Designing a minibinder against a Mesorhizobium DUF2249 protein

The starting design was a helical minibinder of 66 residues, set against a DUF2249 domain-containing protein from Mesorhizobium. All structures and binding effects described here, however plausible, were computed rather than measured.

Target: MEDSMGGKARTNLQGRMAEPYDVRRLHPAKKQSAVMSMFDSLEPGHAISVVLDFDPARLKRRFEAFFADDFTWICLELGPREWLVEIGRRKPAR

Starting binder: QSSSRARIFRRILSKFQKWLANADNPEEVIERFDEEIAKASEEEKKMIRRIGFMILDLLDEDDEEQ

This is the structural model for those sequences.
Amino acid sequence: MEDSMGGKARTNLQGRMAEPYDVRRLHPAKKQSAVMSMFDSLEPGHAISVVLDFDPARLKRRFEAFFADDFTWICLELGPREWLVEIGRRKPAR
Amino acid sequence: QSSSRARIFRRILSKFQKWLANADNPEEVIERFDEEIAKASEEEKKMIRRIGFMILDLLDEDDEEQ
Repeated sequence: MEDSMGGKARTNLQGRMAEPYDVRRLHPAKKQSAVMSMFDSLEPGHAISVVLDFDPARLKRRFEAFFADDFTWICLELGPREWLVEIGRRKPAR
Repeated sequence: QSSSRARIFRRILSKFQKWLANADNPEEVIERFDEEIAKASEEEKKMIRRIGFMILDLLDEDDEEQ
């Protein structure tokens, strides 16, 4: 077994492998609203990862306008050609 | 309550359509969502965001032509 879990770790630590939502093939005008809509349908406490082919700064500002402090934002890959961002939905205050 | 929700939706839609028509920078319309969402109930927040996502599509369609 040359392909140890370490070698397969690039592909295979299961629950972590939920596939990112990849917007690169979407129509340019629909990319940001698609991410926003997918995030808005998340249950509180859940997260999505998204693959972007544009600088996400504008998208992050739009998240701030629609979700205030109710999201977390972790940029896992930092361009310039491809960004991977994890966006988590916070639980609402009671 | 259902007629209240429809009236709220129309009021908010009309407000944002007016702002969009008069905005020098259309992105400024998006920033006003923060204020509307902050004062809304949880159910109203979803209505407001749905309107916002429709506006994002319009703004980004315009940007695509450039």

The binder's second and third helices lay across a mostly helical face of the target. Its Ile30, Phe33, Ile37, Arg49, Phe53 and Leu56 gathered around target Phe66. On one side, binder Arg49 formed a salt bridge with target Asp40; on the other, binder Glu27, Asp60 and Asp63 met target Arg58. Each new design made two substitutions in the binder and was compared with the running best, initially this starting design.

The first design put tryptophan in place of Glu27, which paired with target Arg58 and Arg62, and glutamine in place of Arg49, which bridged to target Asp40 and lay against Phe66 and Phe67. With these substitutions, predicted binding came out far weaker than for the running best. No reliable complex emerged. Both substitutions removed a charge that complemented the target, so either could have been responsible.

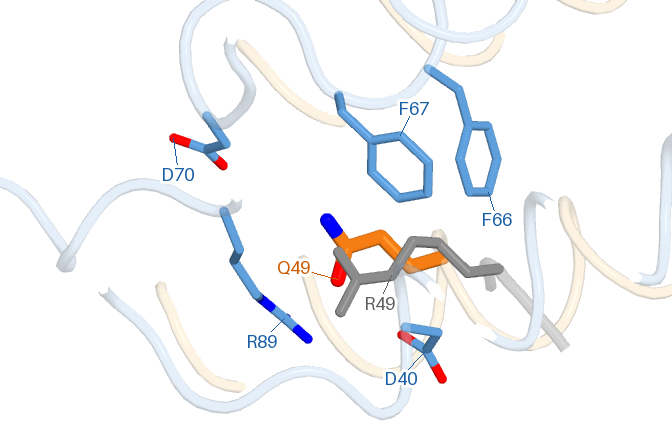
Glutamine in place of Arg49 near target Asp40, Phe66 and Phe67, with the old side chain gray, the new one orange and target residues blue. The close-ups each come from a single predicted structure, whose polar contacts are dashed; a bond that most other predictions lack is treated as absent in the text.

Next came alanine in place of Glu61, which rested on target Ala29, and leucine in place of Glu64, which grazed target His27. Basically, the pair pushed predicted binding upward, and this design became the running best. Ala61 only brushed target Ala29, while Leu64 settled onto Pro28 and Ala29. That small nonpolar patch probably suited leucine better than a charged side chain.

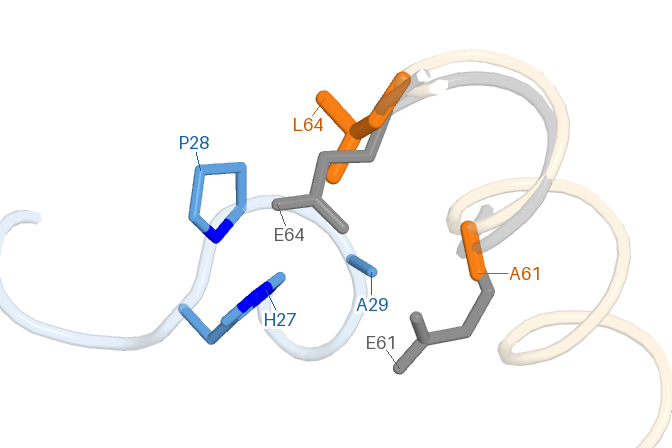
Leucine in place of Glu64 and alanine in place of Glu61, beside target His27, Pro28 and Ala29.

Another design had aspartate in place of Glu27, then touching target Arg58 and paired with Arg62, and tryptophan in place of Phe53, which covered target Met36, Ser37, Asp40 and Phe66. What this variant did to modelled binding was reduce it sharply. Its placement was uncertain. The shorter acid may have fallen short of the arginines, or the larger ring may have crowded the interface.

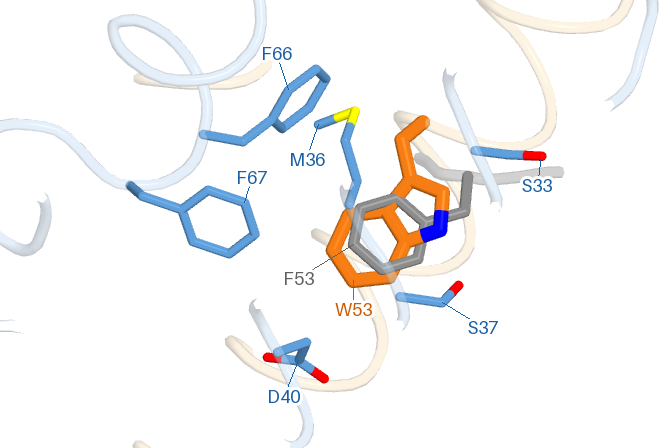
Tryptophan in place of Phe53, near target Met36, Ser37, Asp40 and Phe66.

Valine was then tried in place of Ile30, which leaned on target Phe66, with phenylalanine in place of Asp57, which paired with target Lys30 and hydrogen-bonded to Ser33. The computed verdict: likely a much poorer binder than the running best. No dependable binding arrangement was found. Phenylalanine could make neither of the aspartate's polar interactions, a plausible cause.

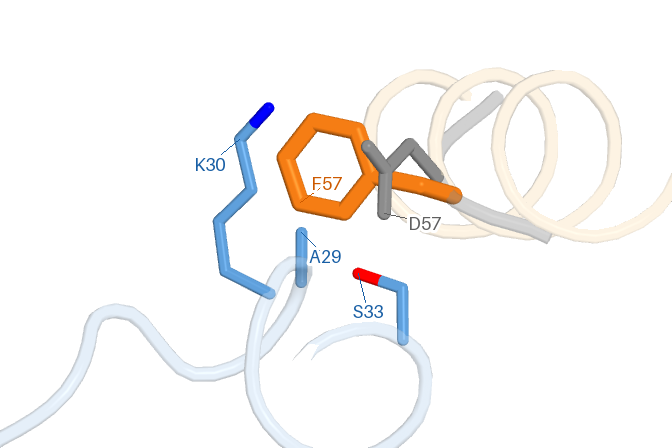
Phenylalanine in place of Asp57, overlaid on the earlier design's pose near target Lys30 and Ser33.

The following design carried valine in place of Ile37, which pressed on target Phe66, and glutamate in place of Gly52, which lightly touched the same ring. Upon these substitutions, the complex was predicted to form far less readily. The model could not position the binder with confidence. Trimming a nonpolar contact and adding a charge beside the ring could each have been costly.

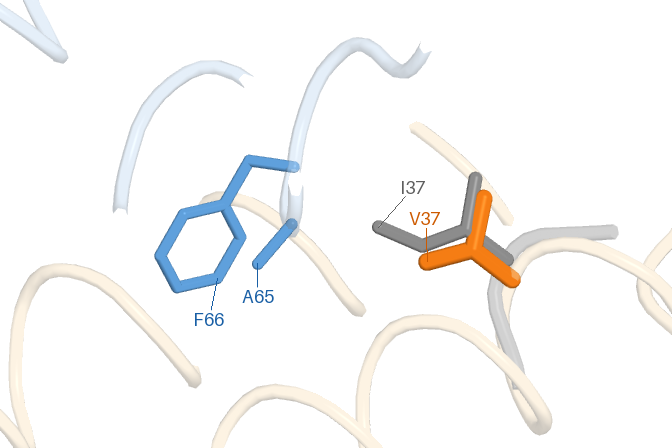
Valine in place of Ile37, overlaid on the earlier design's pose near target Ala65 and Phe66.

Tyrosine in place of Ile37, again at target Phe66, was combined with methionine in place of Ala61, at the fringe of target Ala29. Introducing them greatly decreased the binder's predicted affinity. Again there was no trustworthy complex. With a smaller and a larger residue both faring badly, position 37 may have needed isoleucine's shape, though neither was tested alone.

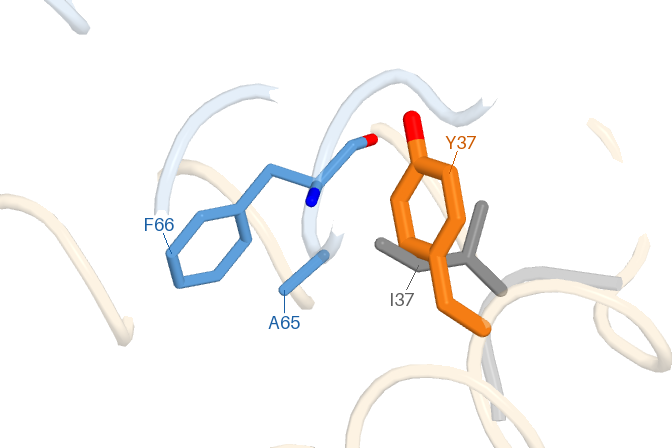
Tyrosine in place of Ile37, overlaid on the earlier design's pose near target Ala65 and Phe66.

The next design used tyrosine in place of Phe33, a neighbor of target Phe66, and histidine in place of Arg49, the partner of target Asp40. With this pair, modelled binding came out much weaker than for the running best. The binder found no well-defined position. Histidine lacks arginine's reach and dependable charge, and the tyrosine hydroxyl may have been awkward in nonpolar surroundings.

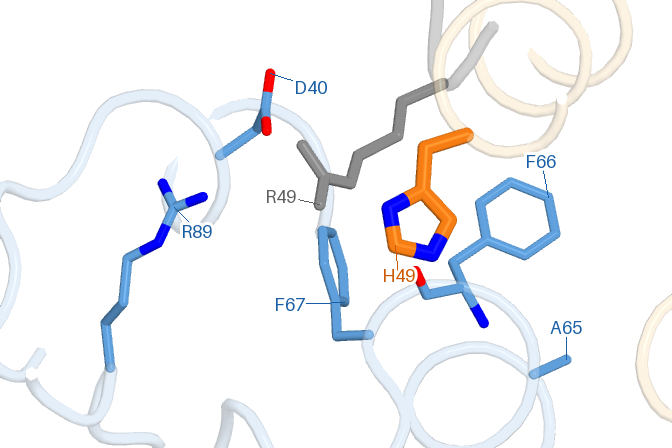
Histidine in place of Arg49, near target Asp40, Phe66 and Phe67.

Glutamate then went in place of Arg7, which made no lasting target contact, and in place of Asp63, which paired with target Arg58. Basically, these substitutions pushed computed binding upward, and both were carried forward. Glu63 kept the salt bridge, and Glu7 stayed clear of the target. Longer reach or a more negative binder might have helped, but the contacts did not show why.

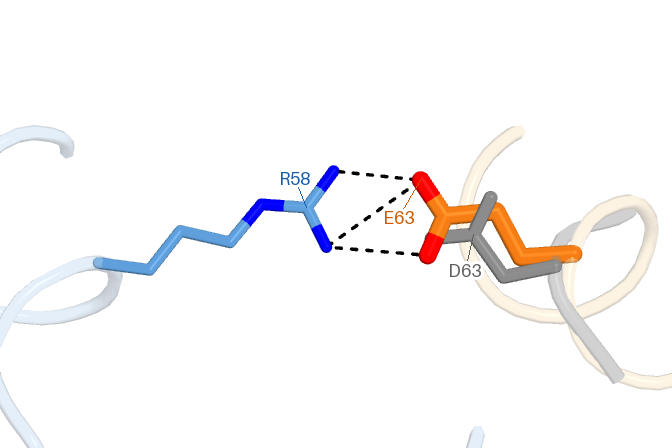
Glutamate in place of Asp63, beside target Arg58.

A further design had lysine in place of Glu27, which bridged to target Arg58 and Arg62, and arginine in place of Lys46, which skimmed target Asp40. What this variant did to predicted binding was reduce it greatly. Neither new residue held a contact, although binder Leu56 gained one with target Met36. Lysine had replaced an attraction to the arginines with a like charge, the likelier problem.

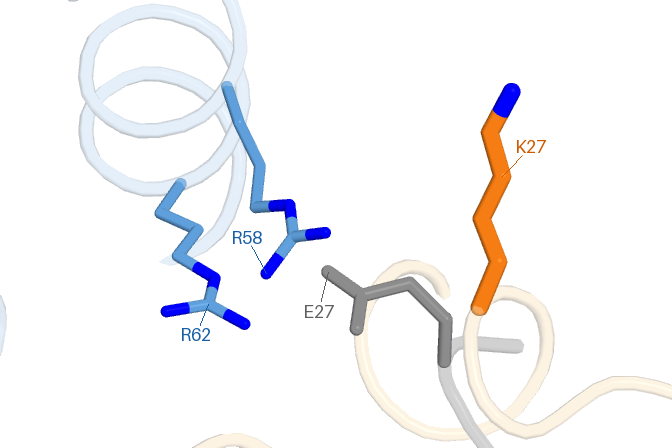
Lysine in place of Glu27, near target Arg58 and Arg62.

Then came methionine in place of Gln17 and isoleucine in place of Leu59, neither of which had been in steady contact with the target. The prediction: likely a better binder than the running best, which it replaced. Met17 remained off the interface, and Ile59 just reached target Arg58 and Arg62. Such faint contact hardly explained the gain, which may have arisen within the binder's own fold.

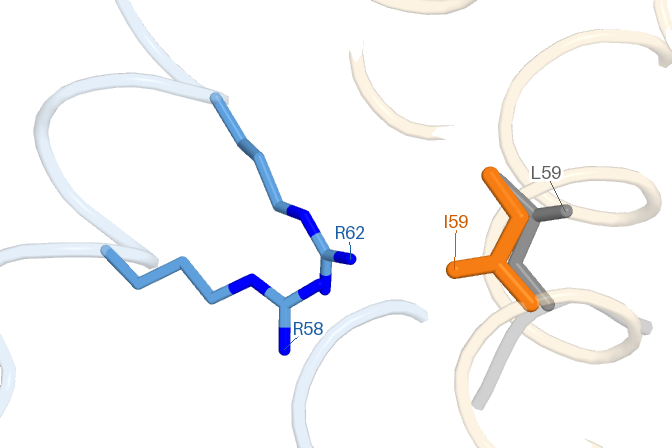
Isoleucine in place of Leu59, beside target Arg58 and Arg62.

Asparagine in place of Arg49, which spanned target Asp40, Phe66 and Phe67, was paired with phenylalanine in place of Leu64, which sat on target Pro28 and Ala29. Upon these substitutions, the modelled complex formed much less readily. No credible arrangement remained. Every replacement of Arg49 had now accompanied a large loss, suggesting that its length and charge mattered, though the bulkier residue at 64 could have contributed.

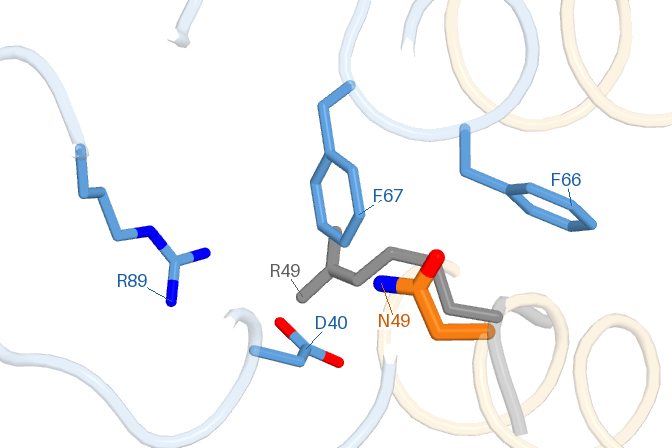
Asparagine in place of Arg49, overlaid on the earlier design's pose near target Asp40, Phe66 and Phe67.

Another design put methionine in place of Phe33, against target Phe66, and lysine in place of Asp34, which touched target Ala65 and shared a backbone hydrogen bond with it. Introducing them increased the binder's predicted affinity, giving a new running best. Both kept their neighbors, without the backbone bond. Binder Lys46 gained contact with target Asp40, while binder Glu27 lost its bridge to target Arg62 and binder Ile30 left target Phe66. Flexible methionine may have fitted the ring better, but the credit could not be divided.

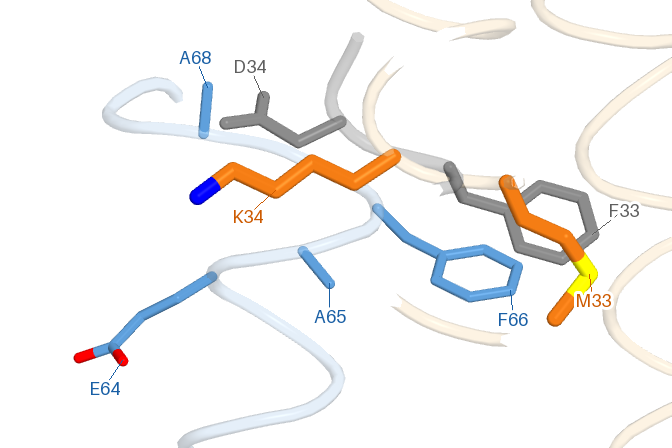
Lysine in place of Asp34 and methionine in place of Phe33, beside target Ala65 and Phe66.

Next were alanine in place of Ile37, on target Phe66, and tryptophan in place of Leu56, which nestled among target Met36, Arg62 and Phe66. With these, computed binding came out far weaker than for the running best. The binder shifted: Ala37 lost the target, Trp56 lost target Met36, and binder Phe53 slid from target Ser37 toward Gln32, Ser33 and Arg62. A gap at one position and extra bulk at the other probably displaced the helices.

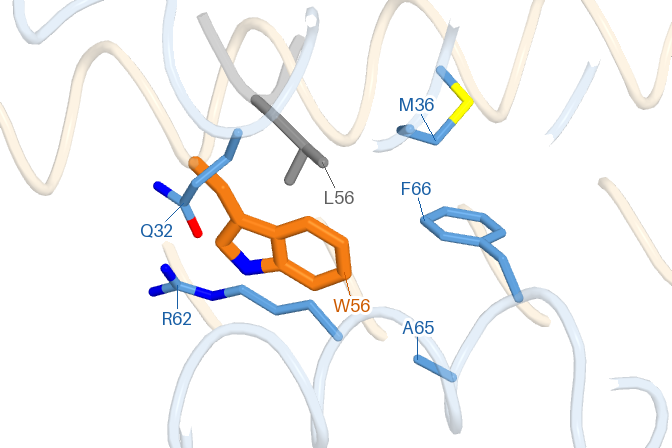
Tryptophan in place of Leu56, near target Met36, Arg62 and Phe66.

Glutamate in place of Asp60, which touched target Ala29 and bridged to Arg58 and Arg62, came with alanine in place of Leu64, on target Pro28 and Ala29. Basically, the pair pushed predicted binding downward. Glu60 preserved the aspartate's contacts, whereas Ala64 no longer reached the target. Contacts also shifted elsewhere, but losing the leucine's packing seemed the simplest explanation.

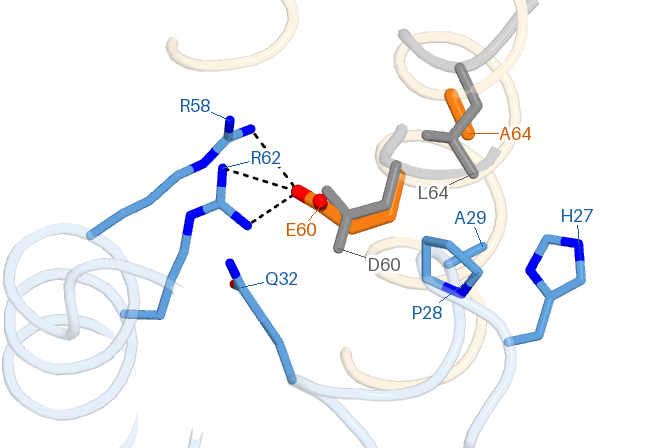
Glutamate in place of Asp60 and alanine in place of Leu64, near target Pro28, Ala29, Arg58 and Arg62.

Valine in place of Ile30, by now only grazing target Arg62 and Ala65, was joined by tyrosine in place of Phe53, over target Met36, Ser37, Asp40 and Phe66. What this variant did to predicted binding was essentially nothing, so the running best stood. Val30 remained marginal. Tyr53 kept the ring's contacts and hydrogen-bonded to target Asp40 and the Met36 backbone, but binder Lys46 and Arg49 stopped packing against Asp40, perhaps cancelling the benefit. Valine's tolerance here hinted that Phe57 had caused the earlier loss.

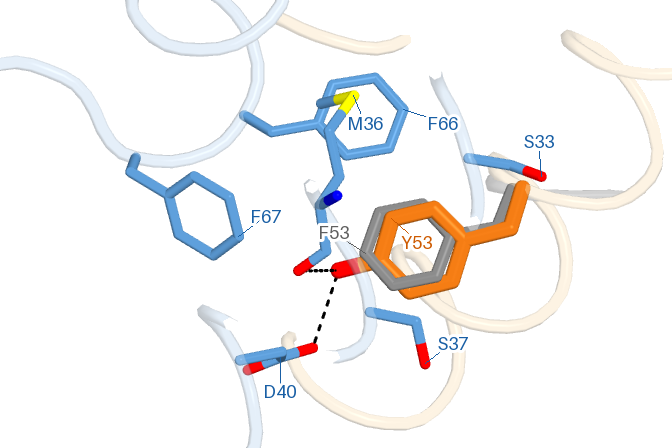
Tyrosine in place of Phe53, beside target Met36, Ser37, Asp40 and Phe66.

The next design had glutamate in place of Leu56, amid target Met36, Arg62 and Phe66, and tyrosine in place of Asp60, the partner of target Arg58 and Arg62. The modelled result: likely a far poorer binder than the running best. No convincing complex was obtained. The pair put a charge in a largely nonpolar site and removed one that suited the arginines, and both may have hurt.

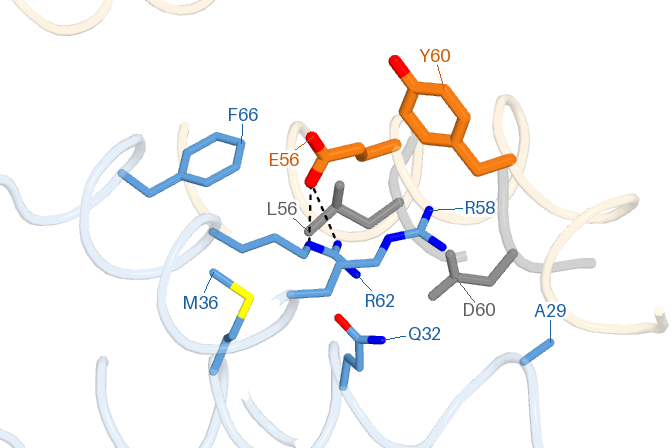
Glutamate in place of Leu56 and tyrosine in place of Asp60, near target Met36, Arg58, Arg62 and Phe66.

Alanine was then put in place of Leu56, at that same site, and glutamate in place of Asp57, which hydrogen-bonded to target Ser33. Upon these substitutions, the complex was predicted to form about as readily, and neither was kept. Ala56 touched only target Arg62, while Glu57 lay against target Ser33 and formed a salt bridge with Lys30. Binder Arg49 lost its bridge to target Asp40, and binder Glu27 regained one to target Arg62. Gains and losses apparently balanced.

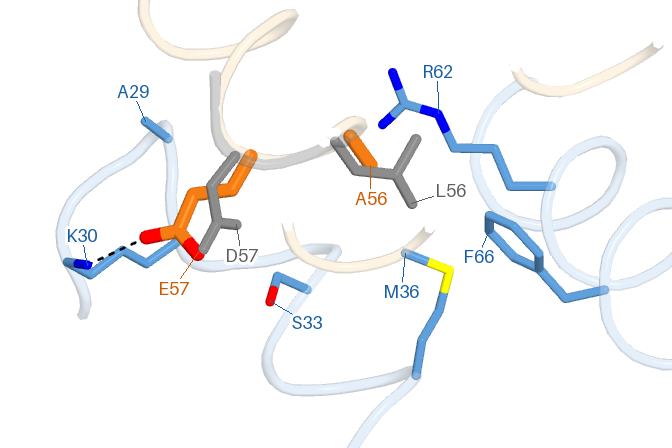
Glutamate in place of Asp57 and alanine in place of Leu56, near target Lys30, Ser33 and Arg62.

Another design set alanine in place of Gly52, at the edge of target Phe66, and phenylalanine in place of Leu56, between target Met36, Arg62 and Phe66. Introducing them decreased the binder's expected affinity by a large margin. Ala52 met target Phe66 and Phe56 kept the leucine's neighbors, but binder Phe53 lost target Asp40 and Phe66. The added bulk probably pushed that ring aside.

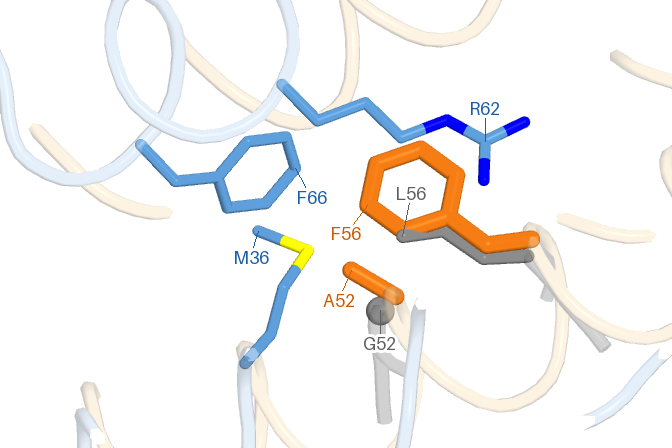
Phenylalanine in place of Leu56 and alanine in place of Gly52, beside target Met36, Arg62 and Phe66.

Threonine in place of Lys34, on target Ala65, was tried with tyrosine in place of Asp60, which bridged to target Arg58 and Arg62. With these substitutions, predicted binding came out weaker than for the running best. Thr34 stayed on target Ala65, while binder Met33 lost target Phe66. Tyr60 lay against target Ala29, Gln32 and Arg58 and hydrogen-bonded to Arg62, which probably did not repay the lost salt bridges.

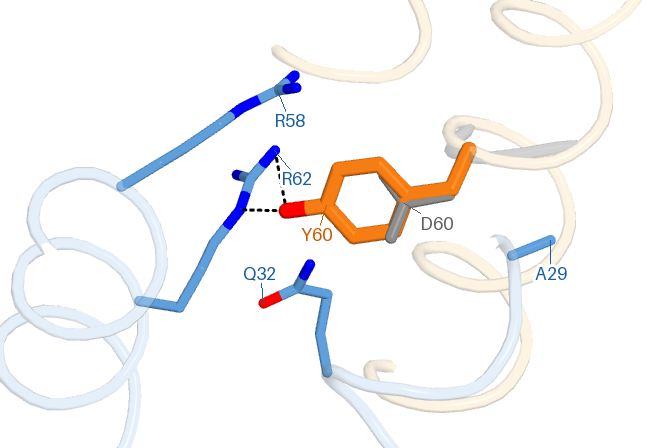
Tyrosine in place of Asp60, beside target Ala29, Gln32, Arg58 and Arg62.

The best design overall was the one that introduced Met33 and Lys34, having inherited Glu7, Met17, Ile59, Ala61, Glu63 and Leu64. Its interface was confidently modelled, and its predicted binding was far better than at the start.

Final binder: QSSSRAEIFRRILSKFMKWLANADNPEEVIERMKEEIAKASEEEKKMIRRIGFMILDLIDADELEQ

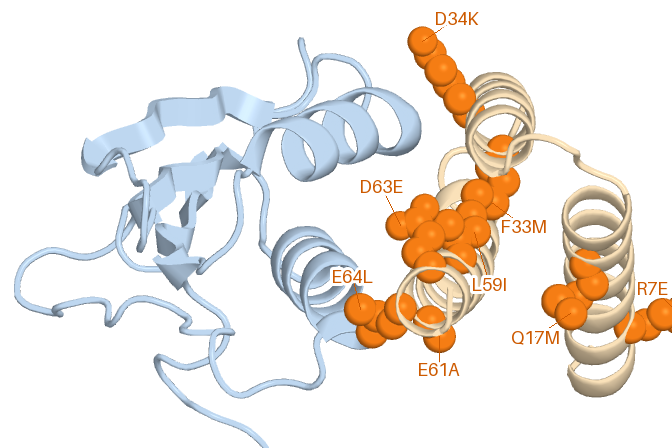
The whole final complex, with the target pale blue, the binder pale orange and side chains that differ from the start as orange spheres.

Since substitutions came in pairs, lessons about single positions remained inferences. The predictions favored a snug nonpolar center around target Phe66 and Met36, built from binder Met33, Ile37, Leu56 and Phe53, where tyrosine was also tolerated. Around it they favored complementary polar groups: binder Arg49 toward target Asp40, acids at binder positions 60 and 63 toward target Arg58 and Arg62, and an acid at 57 near target Lys30 and Ser33. At the edge, they favored binder Leu64 over target Pro28 and Ala29.

The predictions argued against replacing binder Arg49, Ile37 or Glu27, even though that glutamate's salt bridges came and went. They also disfavored enlarging Gly52, tryptophan at 53, aromatic or charged residues at 56, and aromatic rings in place of the acids at 57 and 60.